# Mutational analysis of a minibinder against MutT

The site on MutT, a NUDIX-family 8-oxo-dGTP pyrophosphatase from Microbacteriaceae, combines nonpolar side chains, glycine-rich strands and scattered charges. A binder must cover the nonpolar surface while compensating any polar groups it removes from water. Here a 71-residue minibinder approaches that problem with a strand and a helix. All structures and outcomes below are model predictions, untested by experiment.

Target sequence: MTAVVQVDDRFLVARQRDSGLWSLVGGSIEPGEEPEAALLREVREELGVPVAVRGIVGAYGGAALETSYPNGDRVGYVTIAYRCEPASTDFALEPSELIETRWVTQADIAGLDRHRWIDDVLEDAVRTAP

Starting binder sequence: MIFTIDIKYEKDENGNNIAYVYIYDDGGNEVKAYEIELDTDDPEEQYEIVLEFAKKAVEYIRELEEKEKKN

Predicted starting complex, target first:
Amino acid sequence: MTAVVQVDDRFLVARQRDSGLWSLVGGSIEPGEEPEAALLREVREELGVPVAVRGIVGAYGGAALETSYPNGDRVGYVTIAYRCEPASTDFALEPSELIETRWVTQADIAGLDRHRWIDDVLEDAVRTAP
Amino acid sequence: MIFTIDIKYEKDENGNNIAYVYIYDDGGNEVKAYEIELDTDDPEEQYEIVLEFAKKAVEYIRELEEKEKKN
């Protein structure tokens, strides 16, 4: 699950603590958890705010999306990205996961040291904007 | 209406890898599902196959969304 947190023409990117690279907020669906609930939980855990899901952006995959669950399992997987509107931009970052956040336009990401899969996500988010 | 996608990985009774791609409506009802036999143990190949079907699911959702706009 991937959250494209958006206000106007700007998208939230977050610098991940484990890689030092810029990416999008997101995480894995837990057993028995529905997709929307998982997305809302991940955003609240990492940013400390509620979001409203507005629609699907697309499906994406790559080795950079691999993650480990707390029980030691690894998941190389496909993520589904959803357009989200935050209820607040006064974030409370989860310091074990995120170093910092930045609001960027789609064009600005070229200057970031980033997980490259997010390029496709933001291009699609702009193309599919209501 | 907001549609969602859930992807599940399982093994059949013979230990063969199977993936499912589900589409749900905003009431949690299953709208469509893909059942995918993964004839490989290579995680990258499994991943590419599943990604292809996840993209099909997104396109199906976009078709449903287009029908809603016409109404």
């Amino acid at each position: 699950m991937t959250a494209v947190v958006q206000v106007d023409d700007r998208f939230l990117v977050a610098r991940q603590r484990d890689s030092g690279l810029w990416s999008l907020v997101g995480g894995s669906i837990e057993p028995g958890e529905e997709p929307e609930a998982a997305l809302l939980r991940e955003v609240r855990e990492e940013l400390g705010v509620p979001v409203a899901v507005r629609g699907i952006v697309g499906a994406y995959g790559g080795a950079a999306l691999e993650t480990s669950y707390p029980n030691g399992d690894r998941v190389g997987y496909v993520t589904i990205a959803y357009r989200c509107e935050p209820a607040s931009t006064d974030f409370a970052l989860e310091p074990s996961e995120l170093i910092e956040t930045r609001w960027v336009t789609q064009a600005d990401i070229a200057g970031l040291d980033r997980h490259r899969w997010i390029d496709d996500v933001l291009e699609d988010a702009v193309r599919t904007a209501p | 209406m907001i549609f969602t996608i859930d992807i599940k990985y399982e093994k059949d009774e013979n230990g063969n890898n199977i993936a499912y791609v589900y589409i749900y409506d905003d009431g949690g009802n299953e709208v469509k599902a893909y059942e995918i036999e993964l004839d490989t143990d290579d995680p990258e190949e499994q991943y590419e196959i599943v990604l292809e079907f996840a993209k099909k699911a997104v396109e199906y959702i976009r078709e449903l969304e287009e029908k809603e706009k016409k109404n």

Each step mutates the best design so far and is compared with it. Residues belong to the binder unless assigned to the target.

Step 1. The Ile7Leu + Leu51Met + Val58Glu + Glu65Arg change is predicted to hurt binding severely. Originally, Ile7 in the first strand touches target Val78, and Leu51 in the helix covers target Ala59 to Gly61 and Val78. Val58 rests on target Gly58, while Glu65 only grazes target Ile56. The variant has no reliable placement on the target. Burying a charge at position 58 could be costly, but the mutations are not separated.

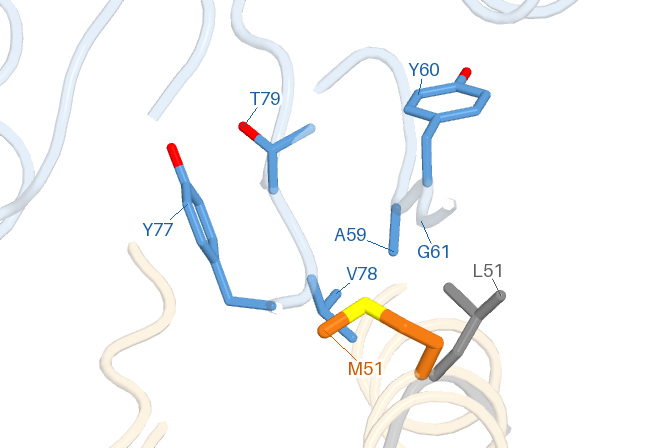
Leu51Met, overlaid on the earlier pose near target Ala59, Tyr60, Gly61 and Val78, with the old side chain gray, the new one orange and target residues blue. Only one of the repeated predictions is pictured each time, with dashes for its possible hydrogen bonds; the discussion ignores those that don't recur across predictions.

Step 2. With Thr4Ala + Asp6Val + Tyr47Leu + Val50Ile, the binder is expected to bind far more loosely, and its position becomes uncertain. Strand residues Thr4 and Asp6 originally touch target Pro35. In the helix, Val50 meets target Val78, and Tyr47 lies over a glycine-rich patch, hydrogen bonding to the backbone of target Gly62. Leucine cannot make that bond, which may contribute to the loss.

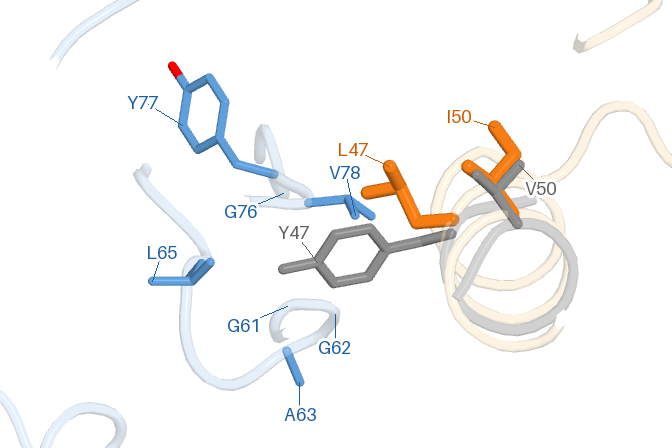
Tyr47Leu + Val50Ile near target Gly61, Gly62, Gly76 and Val78.

Step 3. Thr4Met leaves the binder's computed affinity about the same. The longer side chain keeps threonine's contacts with target Pro35 and Tyr82 and also reaches target Glu36, while Tyr47 stops packing against target Gly62. The starting design is retained.

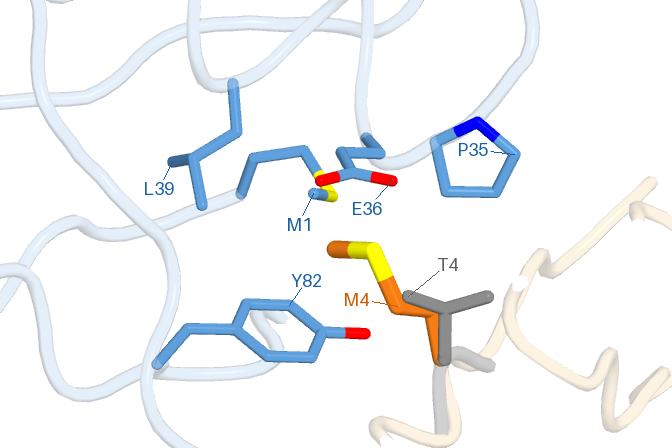
Thr4Met near target Pro35, Glu36 and Tyr82.

Step 4. The Thr4Phe + Ile5Phe + Asp6Trp + Leu51Met change greatly weakens predicted binding. Phe4 and Trp6 reach additional target residues, including Val53 and Ile29 respectively. However, Phe5 lacks the backbone hydrogen bond that Ile5 makes to target Tyr82, Met51 loses target Gly61, and Val50 loses target Val78. Three adjacent aromatic residues may push the strand out of position.

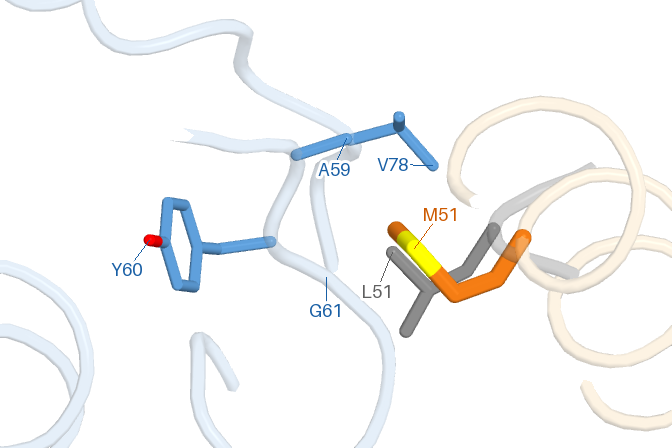
Leu51Met near target Ala59, Tyr60, Gly61 and Val78.

Step 5. With Met1Ser, the binder is predicted to bind more tightly. Neither residue at this terminal loop position makes a lasting contact with the target, so the contacts do not explain the gain. This variant becomes the best design so far.

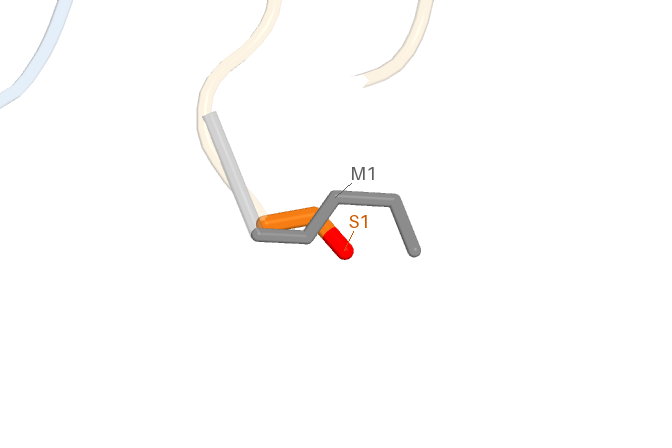
Met1Ser, with no target residue close enough to be drawn.

Step 6. Ile2Val + Thr4Val + Leu38Ala + Arg62Lys decreases the binder's modelled affinity. In the terminal loop, Val2 keeps target Val53 but loses target Arg54 and Gly55. Val4 preserves threonine's contacts, and position 38 stays off the interface. In the helix, Lys62 lacks arginine's hydrogen bonds to the backbone of target Ile56 and Val57, and sits near the like charge of target Arg127. These lost bonds are a plausible but unisolated cause, and Arg62 stays.

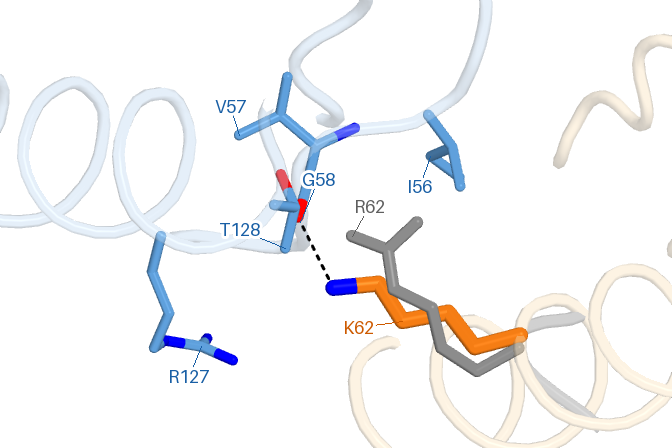
Arg62Lys near target Ile56, Val57 and Arg127.

Step 7. The Leu38Gly change is predicted to be neutral for binding and is not kept. Neither side chain at this loop position engages the target. Elsewhere, Lys55 gains a hydrogen bond to the backbone of target Ala59, while Arg62 releases target Ile56.

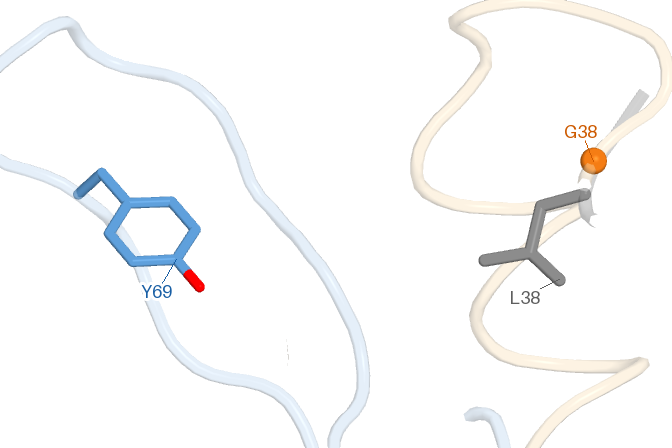
Leu38Gly near target Tyr69.

Step 8. With Leu51Lys, the binder is expected to bind about as before. Lysine gives up leucine's contacts with target Ala59 and Val78, but lies along target Tyr60 and Gly61 and hydrogen bonds to the latter's backbone. Its hydrocarbon stem and polar tip may together offset the lost packing. Leu51 is retained.

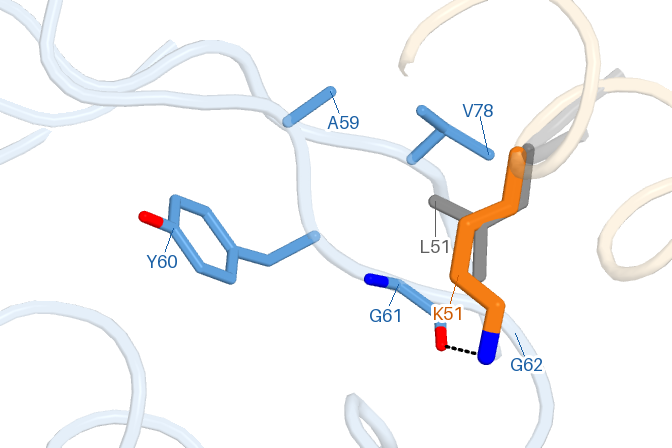
Leu51Lys near target Ala59, Tyr60, Gly61 and Val78.

Step 9. Tyr9Trp does not appreciably alter the binder's predicted affinity. Tyr9, in the first strand, rests against target Val75, whereas the larger indole only brushes it. The extra aromatic surface apparently finds no use, and the mutation is dropped.

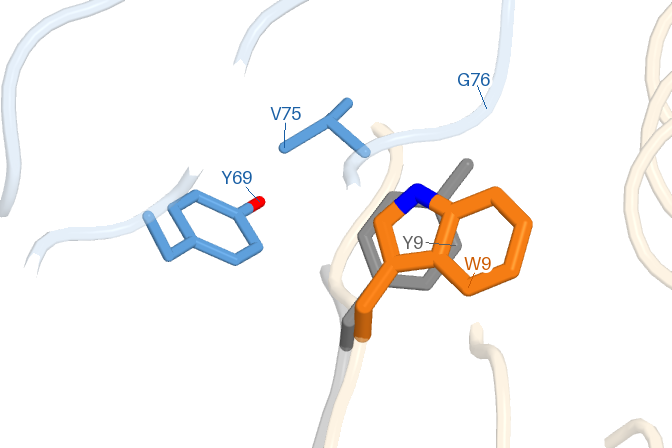
Tyr9Trp near target Tyr69, Val75 and Gly76.

Step 10. The Ile7Val + Tyr9Ser + Asp41Ile + Val58Ser change is predicted to hurt binding severely, leaving no dependable model of the complex. Asp41 lies in a loop without steady target contact, but Ile7, Tyr9 and Val58 cover target Val78, Val75 and Gly58 respectively. Shrinking them together probably removes too much nonpolar surface.

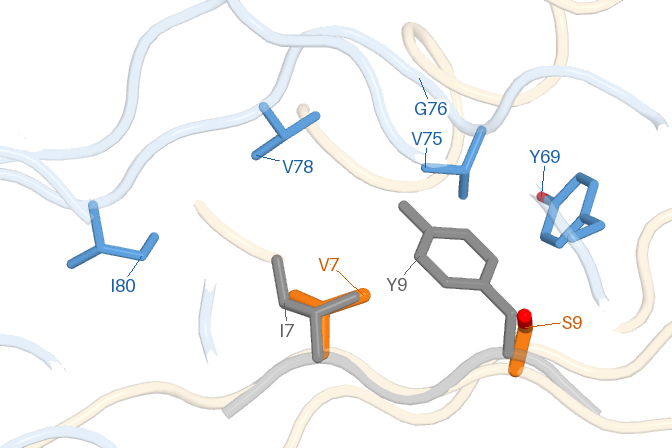
Ile7Val + Tyr9Ser, overlaid on the earlier pose near target Val75, Val78 and Ile80.

Step 11. With Ala54Val, the binder is expected to bind more loosely. In the helix, alanine only skims target Ala59, Val78 and Ile80, whereas valine presses against them. Added contact is therefore no guarantee of improvement. The branched side chain may crowd a tight space, and valine also suits a helix less well than alanine.

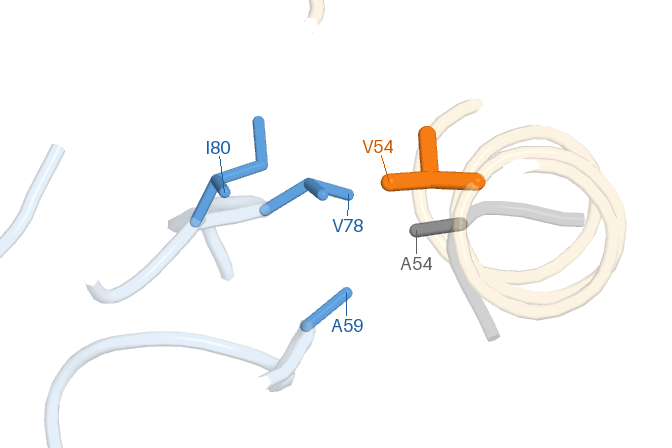
Ala54Val near target Ala59, Val78 and Ile80.

Step 12. Ile2Gln + Phe3His + Tyr9Phe + Pro43Leu leaves the binder's computed affinity essentially unchanged. Gln2 still touches target Val53 and exchanges isoleucine's other packing for a hydrogen bond to the backbone of target Gly55. Phe9 loses target Val75, loop position 3 remains marginal, and helix position 43 stays clear of the target. None of these mutations is kept.

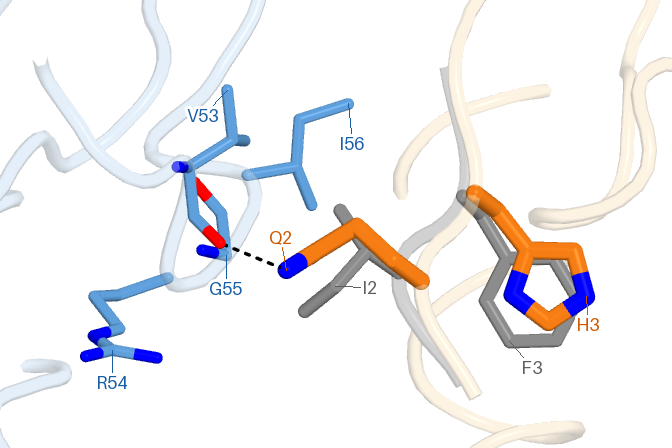
Ile2Gln + Phe3His near target Val53, Arg54, Gly55 and Ile56.

Step 13. The Asp6Glu change is neutral for predicted binding. Aspartate sits against target Pro35, while the longer glutamate makes only glancing contact with target Pro35 and Glu33. Close packing here seems dispensable when the charge is preserved. Asp6 stays.

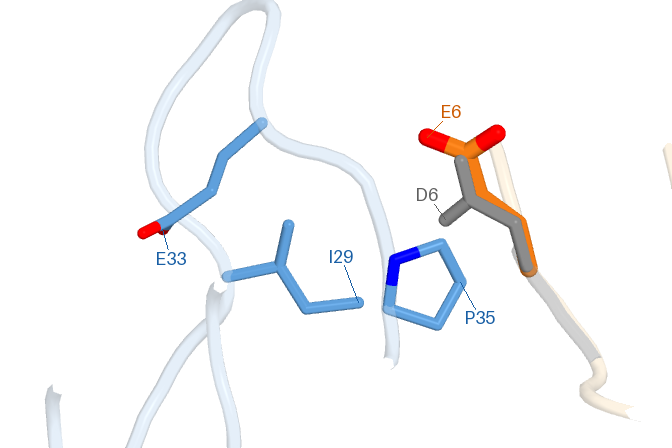
Asp6Glu near target Ile29, Glu33 and Pro35.

Step 14. With Lys55Met, the binder is modelled to bind much as before. Both side chains at this helix position only graze target Ala59, so removing the charge probably changes little at the interface. Lys55 is retained.

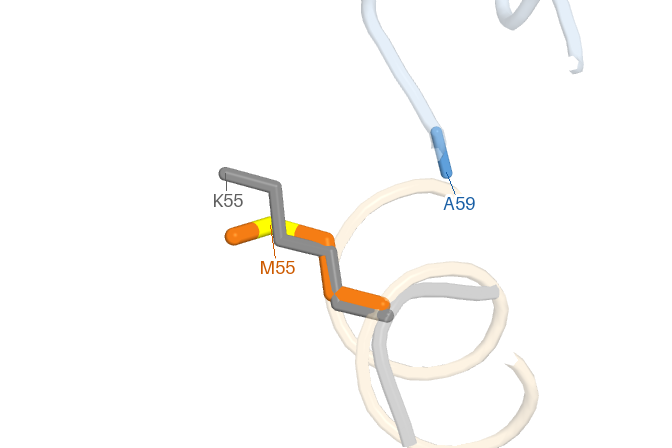
Lys55Met near target Ala59.

Step 15. Ile7Leu has no clear effect on the binder's predicted affinity and is not adopted. Both isomers pack against target Val78. This tolerance suggests that Ile7Leu alone does not account for the loss in step 1.

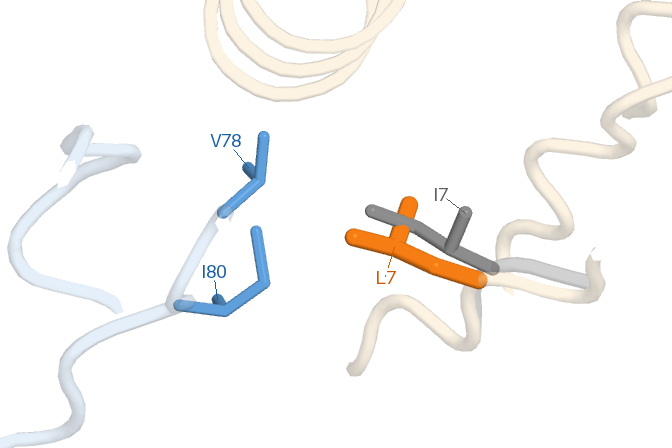
Ile7Leu near target Val78 and Ile80.

Step 16. The Ile2Asn + Thr4Met + Tyr9His + Asn71Gln change is predicted to help binding. Asn2 gives up target Arg54 and Gly55 but hydrogen bonds to the backbone of target Val53. Met4 again reaches target Glu36. His9 keeps tyrosine's contact with target Val75 and adds a hydrogen bond to target Asp73, while Gln71 remains off the interface. Because Thr4Met alone is neutral in step 3, the new polar contacts are plausible contributors, although neither is tested separately. This variant becomes the best design so far.

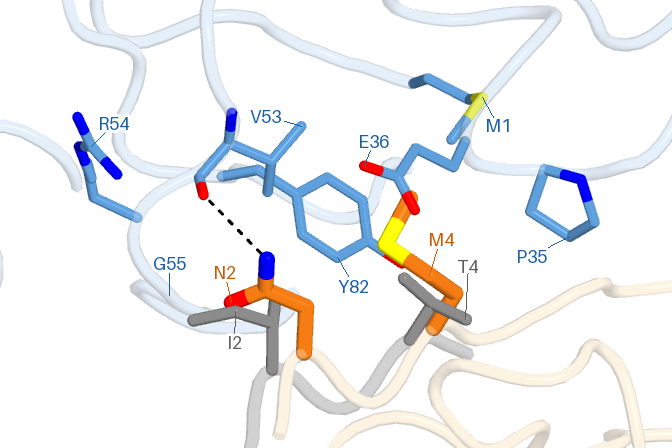
Thr4Met + Ile2Asn near target Pro35, Glu36, Val53 and Tyr82.

Step 17. With Asp6Val, the binder is expected to bind more loosely. Valine touches target Ile29 and Pro35 just as aspartate does. However, His9 loses its hydrogen bond to target Asp73 and its contact with target Val75, and Tyr24 in the second strand leaves target Pro35. The cost may therefore be indirect, through a shift of the strands. Asp6 is retained.

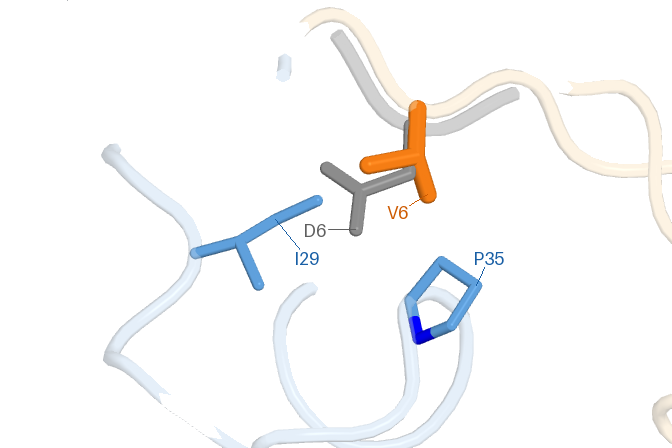
Asp6Val near target Ile29 and Pro35.

The best design overall comes from step 16 and carries Met1Ser + Ile2Asn + Thr4Met + Tyr9His + Asn71Gln. Its interface is modelled with confidence, and its predicted binding is far better than that of the starting design.

Final binder sequence: SNFMIDIKHEKDENGNNIAYVYIYDDGGNEVKAYEIELDTDDPEEQYEIVLEFAKKAVEYIRELEEKEKKQ

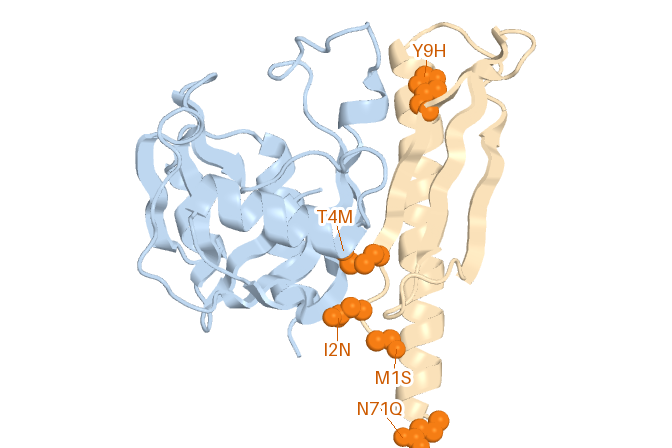
The final complex, with the target pale blue, the binder pale orange and side chains that differ from the start as orange spheres.

For this target, the predictions favor a close-fitting nonpolar core. On the strand, Ile5 covers target Ile56 and Ile80 and makes a backbone hydrogen bond to target Tyr82, while isoleucine or leucine at position 7 meets target Val78. On the helix, Tyr47, Val50 and Leu51 surround target Val78, and Val58 and Ile61 cover target Ile56. Position 51 also tolerates lysine, but position 54 does better with alanine than valine.

Around this core, the favored design places polar groups beside specific partners. Asn2 and Arg62 hydrogen bond to the target backbone at Val53 and Val57, His9 pairs with target Asp73, and Glu44 forms a salt bridge with target Arg74. Position 4 accepts threonine or methionine, position 6 suits an acidic residue, and serine is favored at position 1 for reasons the contacts do not reveal. The predictions argue against valine at position 6 or 54 and, less directly because those mutations come in groups, against crowding the strand with aromatics, replacing Tyr47 or Arg62, or making position 58 polar.